User: How can an antibody grip a surface where lysines, arginines and acidic residues surround a small nonpolar patch? Its side chains have to make up for the water they displace from those charges. The target is an archaeal PemK family protein, and the binder is an antibody Fv.

Target sequence: MAYAQGSVVIAPATFKRGQRPYLVVSNADRPFFGDRYTVAVITSTERDDAVPIAERSLTEGELKTYPSYVSPWSLHVFPEQDIVKRVAQVDTGTMRTVADRIQAFTRVL

Starting Fv: VH: QVQLVQSGAEVKKPGASVKVSCKAFGYTFTEYYIHWVRQAPGQGLEWVGWINPKDGKTNYAQKFQGRVTMTRDTSISTAYMELSRLRSDDTAVYYCAREQDYGGDLGIWGQGTMVTVSS VL: DIQMTQSPSSVSASVGDRVTIACRASESIENDLNWYQQRPGKAPQLLIYAARNLASGVPSRFSGSGSGTDFTLTINSLQPEDFATYYCQQDPNDPLTFGGGTKLEIK

Computed backbone of the complex, before any changes:
């Protein structure tokens, strides 16, 4: 099974030991696609530069809290085996904003 | 229909072990964590830990670390909790519970298994 | 570990009353607060998840509010079946922790 870019997936939290949603930001061109995924953290806390997810930002599924927020500076890699399931899909417009902010935070200064 | 059915009541002596089973019905067993929660008579609820049925990974409350083992058998959709070196204050009803979708919002509960530890 | 403090520990009320129960977390848990009802001799039942969402089949006289550290369960127009013990619980921060419970008794 392969998780497409924009999937919201459930995996163990890296900081607080439990399950939480993550946004798949990697696309099919990522090395080891299908086996490994680059994801961004989703929280319910508004912070500067976080990208909001409203109910209408989802093309499928749902989250428990709206708005929720993507943290484009908080990236992780999960192997497929650590992902429990997909619970939602984020629209392309929101994904472009997320991708732009990841790029902004990683460009050489 | 989604449900969790637990094994029957147990009476044990201090120092023994108990293994409680929790059989899942009506859903894909590997897609949801199973939590274990206990309640001593007249007391509140206490989280023991969870197991991820997909890969068998677990996380236990520190109080039970070293005494509890959670396992599963995906071929029969069954989770297990084994508690060793029992003492009288382990006397409680032990529940298995499933999250609604993910996280710790426990929407589906087993009927509970009374474990009595007495001399 | 996140400690959950419920108040009051018990409350006596009449059918038709409005009752509020408070729950405080020792640090911010955002909206990750659940409420359970437990009738005597029964397993707990989820009432409210993510601070304010009603679980399936829960009557609309139940509502949840709050965020961060301070949360409230409200029961409007208390019914005879509402006399039970109520627990708050935080997730997904392991260990999952419950409040001490609030016993709602008939007056």
């Amino acid at each position: 099974m392969a998780y497409a870019q924009g999937s919201v997936v459930i995996a163990p939290a890296t900081f607080k030991r439990g399950q939480r949603p993550y946004l798949v930001v990697s696309n099919a061109d990522r090395p080891f696609f299908g086996d490994r995924y680059t994801v961004a953290v989703i929280t319910s806390t508004e912070r500067d530069d976080a990208v909001p997810i409203a109910e209408r930002s989802l093309t499928e599924g749902e989250l428990k809290t709206y708005p929720s927020y993507v943290s484009p500076w908080s990236l992780h890699v999960f192997p497929e085996q650590d992902i429990v399931k997909r619970v939602a899909q984020v629209d392309t417009g929101t994904m472009r904003t997320v991708a732009d902010r990841i790029q902004a935070f990683t460009r050489v200064l | 229909q989604v449900q969790l059915v637990q094994s029957g009541a147990e009476v044990k002596k201090p120092g023994a072990s108990v293994k409680v089973s929790c059989k899942a019905f009506g859903y894909t067993f590997t897609e949801y964590y199973i939590h274990w929660v206990r309640q001593a008579p007249g007391q509140g609820l206490e989280w023991v830990g969870w197991i991820n049925p997909k890969d068998g990974k677990t996380n236990y409350a520190q109080k039970f670390q070293g005494r509890v083992t959670m396992t599963r058998d995906t071929s029969i959709s069954t989770a297990y909790m084994e508690l060793s070196r029992l003492r009288s204050d382990d006397t409680a009803v032990y529940y298995c519970a499933r999250e609604q979708d993910y996280g710790g919002d426990l929407g589906i509960w087993g009927q509970g298994t009374m474990v009595t530890v007495s001399s | 570990d996140i400690q959950m403090t419920q108040s009051p520990s018990s409350v006596s009320a009449s059918v038709g009353d409005r009752v509020t129960i408070a729950c405080r977390a020792s640090e911010s848990i955002e909206n990750d607060l659940n409420w359970y009802q437990q009738r005597p001799g029964k397993a707990p039942q989820l009432l409210i998840y993510a601070a304010r969402n009603l679980a399936s089949g829960v009557p609309s006289r139940f509502s949840g509010s709050g965020s961060g550290t301070d949360f409230t369960l409200t029961i409007n127009s208390l019914q005879p079946e509402d006399f039970a013990t109520y627990y708050c619980q935080q997730d997904p921060n392991d260990p999952l922790t419950f409040g001490g419970g609030t016993k709602l008794e008939i007056k």

Advisor: Every structure and binding outcome here is a computational prediction, not a measurement. Numbering is sequential along each chain, with binder residues marked VH or VL.

In the starting model, VH Y102 in CDR-H3 rests against target I10, P21, K64 and V87. Nearby, VH D101 and D105 form salt bridges with target K85 and K64, respectively, while VH Y33 and E99 meet target Q19. Each mutant is compared with the parent sequence, meaning the best design so far.

User: What happens with VH Y33N and VH D55Y together?

Advisor: Predicted binding is reduced, so neither is kept. VH N33 in CDR-H1 hydrogen-bonds to target Q19 where tyrosine lay against it, and VH Y55 in CDR-H2 leans on target Q81, which aspartate only grazed. Elsewhere, VH K57 loses its salt bridge to target D82, and hydrogen bonds disappear from VH K54 to the target I83 backbone and from VH E99 to target Q19. These losses may outweigh the gains, though neither mutation can be blamed individually.

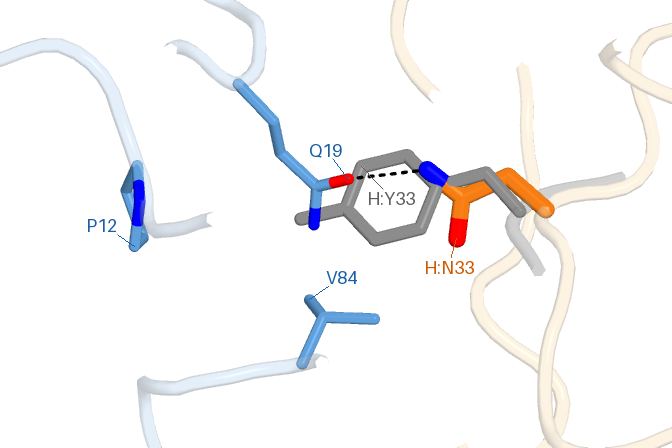
VH Y33N is shown near target P12, Q19 and V84, with the old side chain gray, the new one orange and target residues blue. The close-ups each come from a single predicted structure, whose polar contacts are dashed; a bond that most other predictions lack is treated as absent in the text.

User: What about VL D94L in CDR-L3?

Advisor: Predicted binding is essentially unchanged, and the parent sequence stays. Aspartate touches target R17, whereas leucine spreads across target K16, R17 and G18, with a hydrogen bond between its backbone and that of K16. Neighboring VL residues gain hydrogen bonds too, but the losses include the salt bridge from VH K54 to target E80, so the changes may cancel.

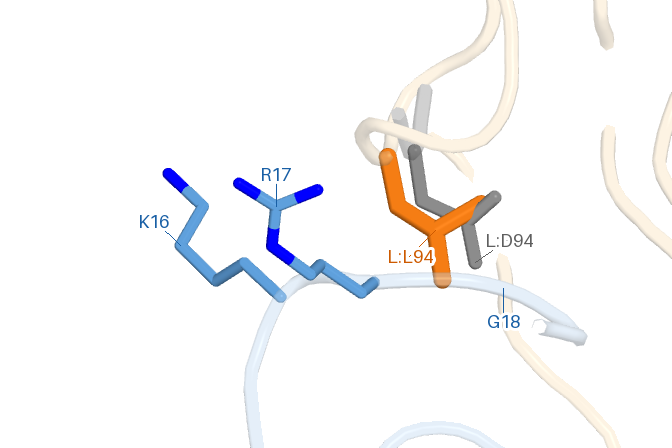
VL D94L is shown with target K16, R17 and G18.

User: And VL N53R in CDR-L2?

Advisor: Expected affinity stays about the same, so the mutation is not retained. Asparagine hydrogen-bonds to the target K64 backbone. Arginine keeps that bond, adds one to the target L63 backbone and forms a salt bridge with target E62. The cost of dehydrating and ordering a long charged side chain may offset these additions.

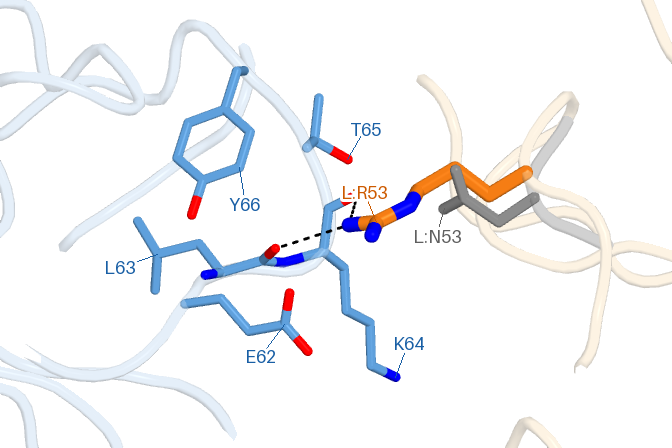
VL N53R appears beside target E62, L63, K64, T65 and Y66.

User: How does VH Y32E fare?

Advisor: It is expected to reduce affinity sharply and is dropped. This CDR-H1 tyrosine only brushes target K85. A glutamate might seem a natural partner for that lysine, yet the mutant cannot be placed reliably on the target. The direct contacts do not explain this; perhaps the ring supports the binder's loops.

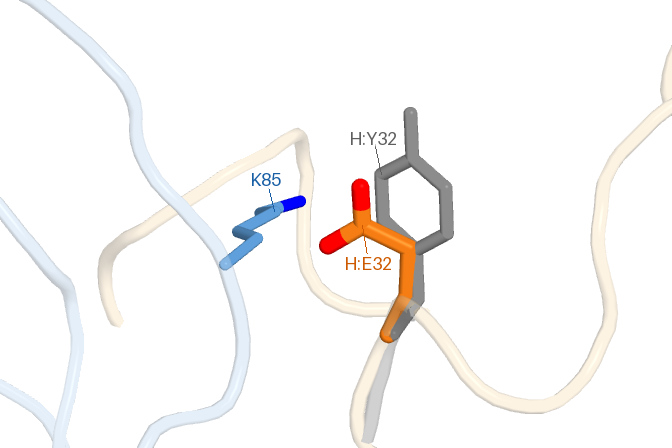
VH Y32E is overlaid on the parent's pose near target K85.

User: What does VH E99H do?

Advisor: Predicted binding is greatly reduced, leaving the parent sequence in place. Glutamate, at the base of CDR-H3, hydrogen-bonds to target Q19. Histidine can also form hydrogen bonds, but no dependable complex emerges. Either its bulkier ring or the lost charge could be responsible.

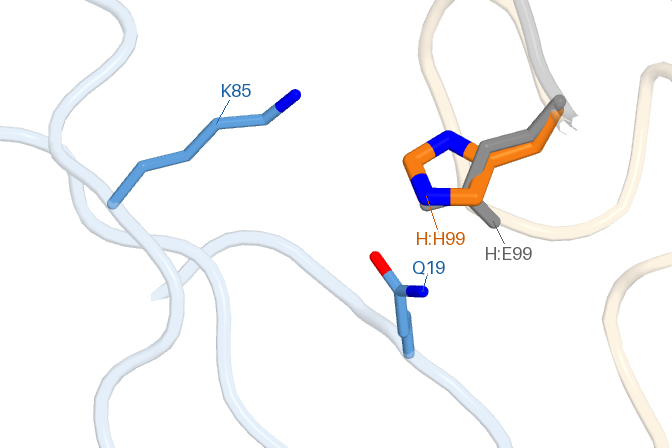
VH E99H is superimposed on the parent's pose beside target Q19 and K85.

User: And VH E99F at the same position?

Advisor: This mutant also has far weaker predicted binding and is set aside. Phenylalanine's side chain cannot reproduce the hydrogen bond to target Q19, and the bound arrangement is uncertain. Taken with histidine, it suggests that a ring fits poorly here.

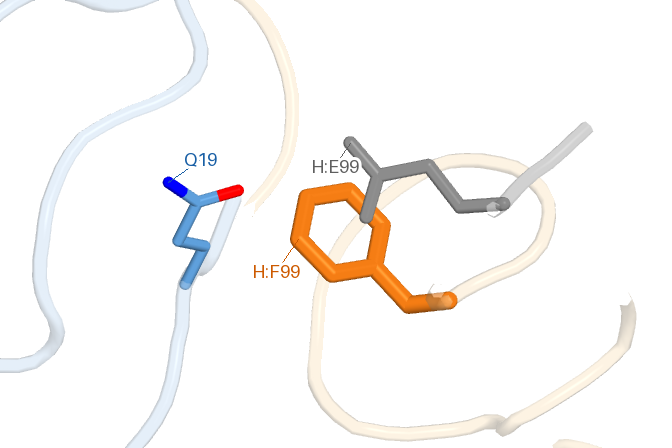
VH E99F is drawn with target Q19.

User: What comes of pairing VH G103E with VL N53G?

Advisor: Expected affinity falls steeply, so both are discarded. In the parent, VH G103 lightly touches target Q19 and K64, and VL N53 bonds to the target K64 backbone. The mutant has no trustworthy placement. Glutamate may crowd a tight turn in CDR-H3, while glycine removes the VL hydrogen-bonding group, but their effects cannot be separated.

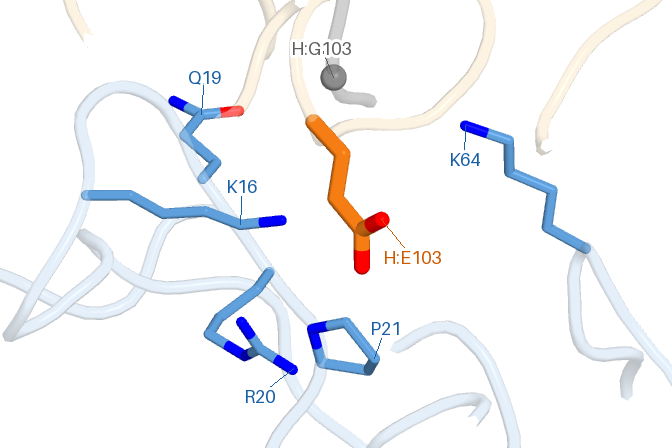
VH G103E is shown among target K16, Q19, R20, P21 and K64.

User: How about VH Y33L with VH Y102I?

Advisor: Predicted binding is strongly reduced, and the parent sequence stands. One tyrosine covers target Q19, and the other lies against target I10, P21, K64 and V87. The replacements are hydrophobic but lack flat rings and hydroxyls, and they yield no convincing complex. Hydrophobicity alone seems insufficient in at least one of these positions.

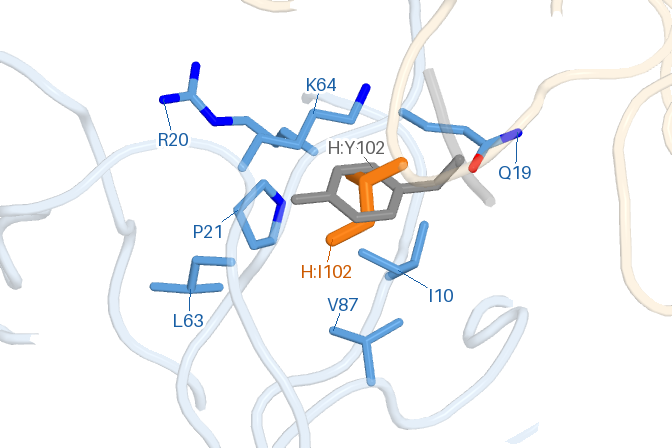
VH Y102I is laid onto the parent's pose near target I10, P21, K64, V87 and their neighbors.

User: What is the effect of VL P92Y?

Advisor: Predicted binding is improved, and this mutant becomes the parent sequence. Proline in CDR-L3 only skims target R17, G18 and Q19, whereas tyrosine hydrogen-bonds to target R17. Its longer reach, or a backbone freed from proline's constraint, may explain the gain. That gain comes despite VH K54 losing its salt bridge to target E80 and VL D94 losing its packing against target R17.

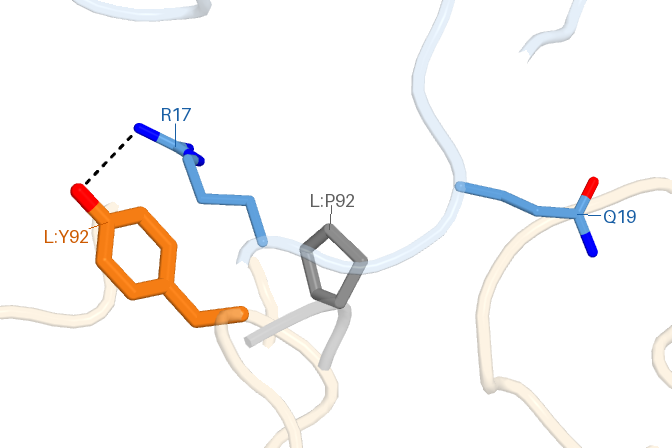
VL P92Y appears with target R17 and Q19.

User: What does VH Y32E do in this background?

Advisor: Again predicted binding is greatly reduced, so tyrosine stays. Its contact with target K85 is marginal, yet replacing it leaves the complex poorly defined. Seeing this in both backgrounds strengthens the inference of a structural role.

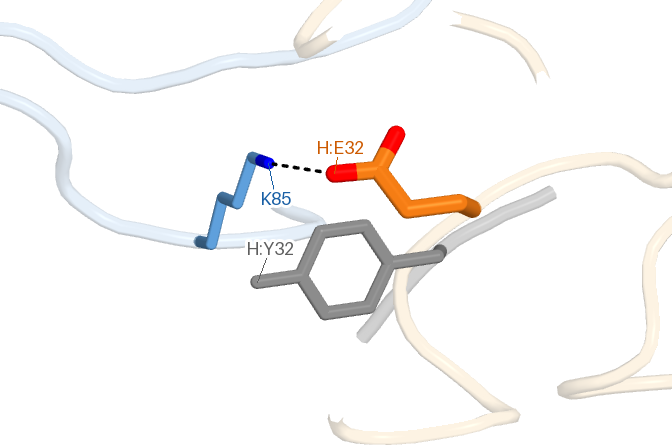
VH Y32E is drawn beside target K85.

User: What about VH D101L?

Advisor: This mutation is expected to enhance affinity and is carried forward. Leucine gives up aspartate's salt bridge to target K85, keeps the backbone hydrogen bond to that residue, and settles against target E62, K64 and V87. Charged side chains have hydrocarbon stems, and covering them may be worth more here than pairing charges.

Relative to the parent, VH Y102 gains contact with target P21 and a hydrogen bond to the target K64 backbone, and VH D105 adds packing against that lysine. Meanwhile, VL E30 loses its hydrogen bonds to target S44 and T45, as does VL N53 to target K64.

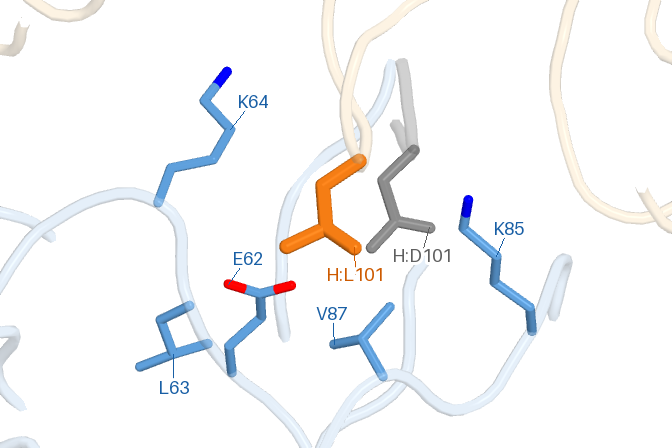
VH D101L is shown with target E62, L63, K64, K85 and V87.

User: How do VH E99S and VL D91E fare together?

Advisor: They improve predicted binding, and both enter the parent sequence. VH S99 makes no stable target contact, giving up glutamate's bond to target Q19, which now bonds to the VH G103 backbone. VL E91 preserves aspartate's salt bridge to target K64 with a longer side chain. VH E31 gains packing against target K85, while VH L101 loses it against target V87.

Neither mutation can take sole credit. Still, the charge at VH 99 appears dispensable in this setting, which points toward bulk as the trouble with histidine and phenylalanine.

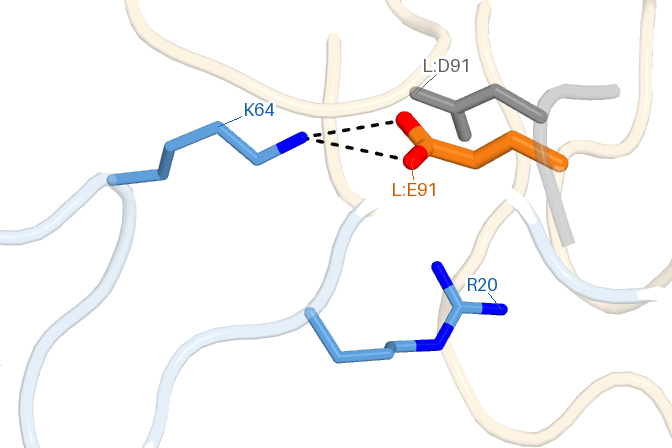
VL D91E is drawn near target R20 and K64.

User: What happens with VH Y33V?

Advisor: Expected affinity is much lower, so the mutation is dropped. Tyrosine lies across target G18 and Q19, and with valine no reliable binding mode is found. A short branched side chain probably cannot cover that stretch, consistent with the earlier paired mutants carrying asparagine or leucine here.

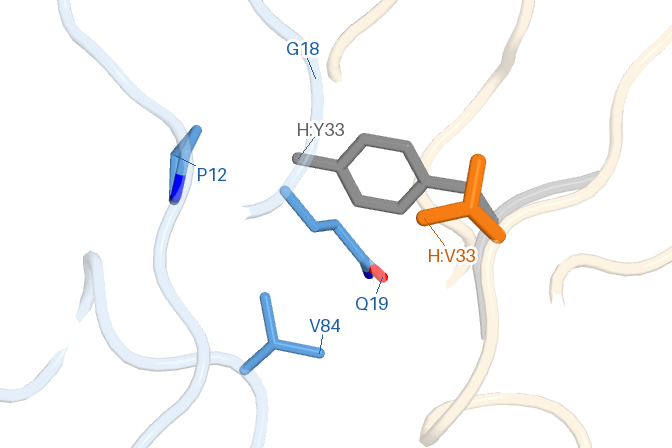
VH Y33V is overlaid on the parent's pose with target P12, G18, Q19 and V84.

User: And VH K54L with VH Y102W?

Advisor: The pair greatly reduces predicted binding and is not kept. Leucine cannot make lysine's hydrogen bond to the target I83 backbone. Tryptophan may be too large for tyrosine's place among target I10, P21, K64 and V87, and it lacks the hydroxyl. With both mutations present and the mutant's placement uncertain, either explanation remains tentative.

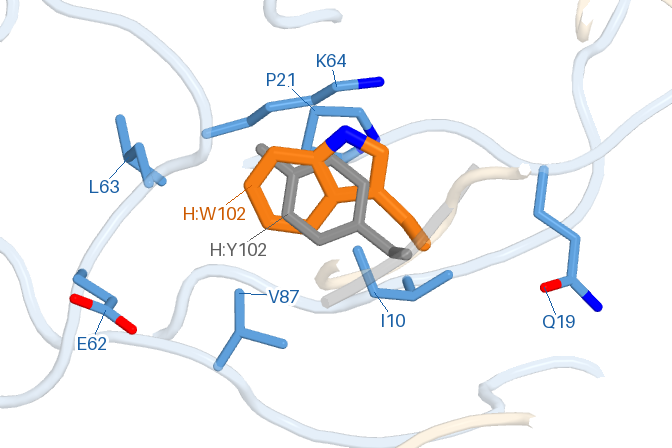
VH Y102W appears among target I10, Q19, P21, E62, L63, K64 and V87.

User: What does VH Y102M do?

Advisor: Predicted binding is sharply reduced, and tyrosine is retained. Methionine still touches target I10, K64 and V87, and its backbone still bonds to K64. It loses the contact with target P21 and the side-chain hydrogen bond to the target K64 backbone. This suggests that the site suits a rigid ring with a polar tip better than a flexible nonpolar chain.

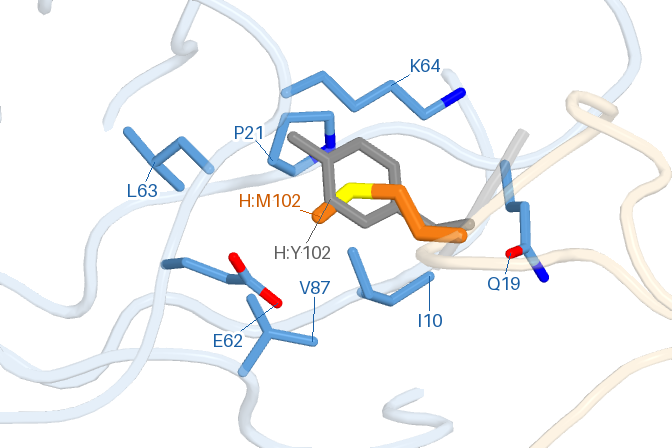
VH Y102M is shown with target I10, Q19, P21, E62, L63, K64 and V87.

User: Which design is best overall?

Advisor: It carries VH E99S, VH D101L, VL D91E and VL P92Y. Predicted binding is greatly improved over the start, and the interface is modelled with confidence.

Final Fv: VH: QVQLVQSGAEVKKPGASVKVSCKAFGYTFTEYYIHWVRQAPGQGLEWVGWINPKDGKTNYAQKFQGRVTMTRDTSISTAYMELSRLRSDDTAVYYCARSQLYGGDLGIWGQGTMVTVSS VL: DIQMTQSPSSVSASVGDRVTIACRASESIENDLNWYQQRPGKAPQLLIYAARNLASGVPSRFSGSGSGTDFTLTINSLQPEDFATYYCQQEYNDPLTFGGGTKLEIK

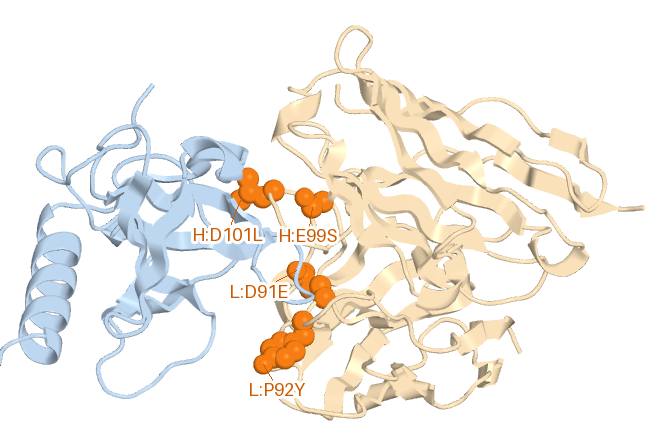
The whole final complex is shown with the target pale blue, the binder pale orange and side chains that differ from the start as orange spheres.

User: What does this target want from a binder?

Advisor: The predictions favor an interface centered on CDR-H3. Tyrosine at VH 102 covers target I10, P21 and V87 and bonds to the target K64 backbone. Leucine at VH 101 lies along target E62, L63 and K64, while acidic side chains at VH 105 and VL 91 pair with that lysine's charge.

Around this core, they favor tyrosine at VH 33 over target G18 and Q19, and tyrosine at VL 92. In the final model the latter bonds through its backbone to target R20, so its benefit may not depend on the earlier bond to target R17. Serine at VH 99 is favored together with VL E91, and glycine remains at VH 103, whose backbone meets target Q19.

The predictions argue against rings at VH 99, glutamate at VH 32, and trading the tyrosines at VH 33 or 102 for nonaromatic side chains. Extra contacts at the rim, such as those from VL R53 or L94, bring no clear gain in expected affinity.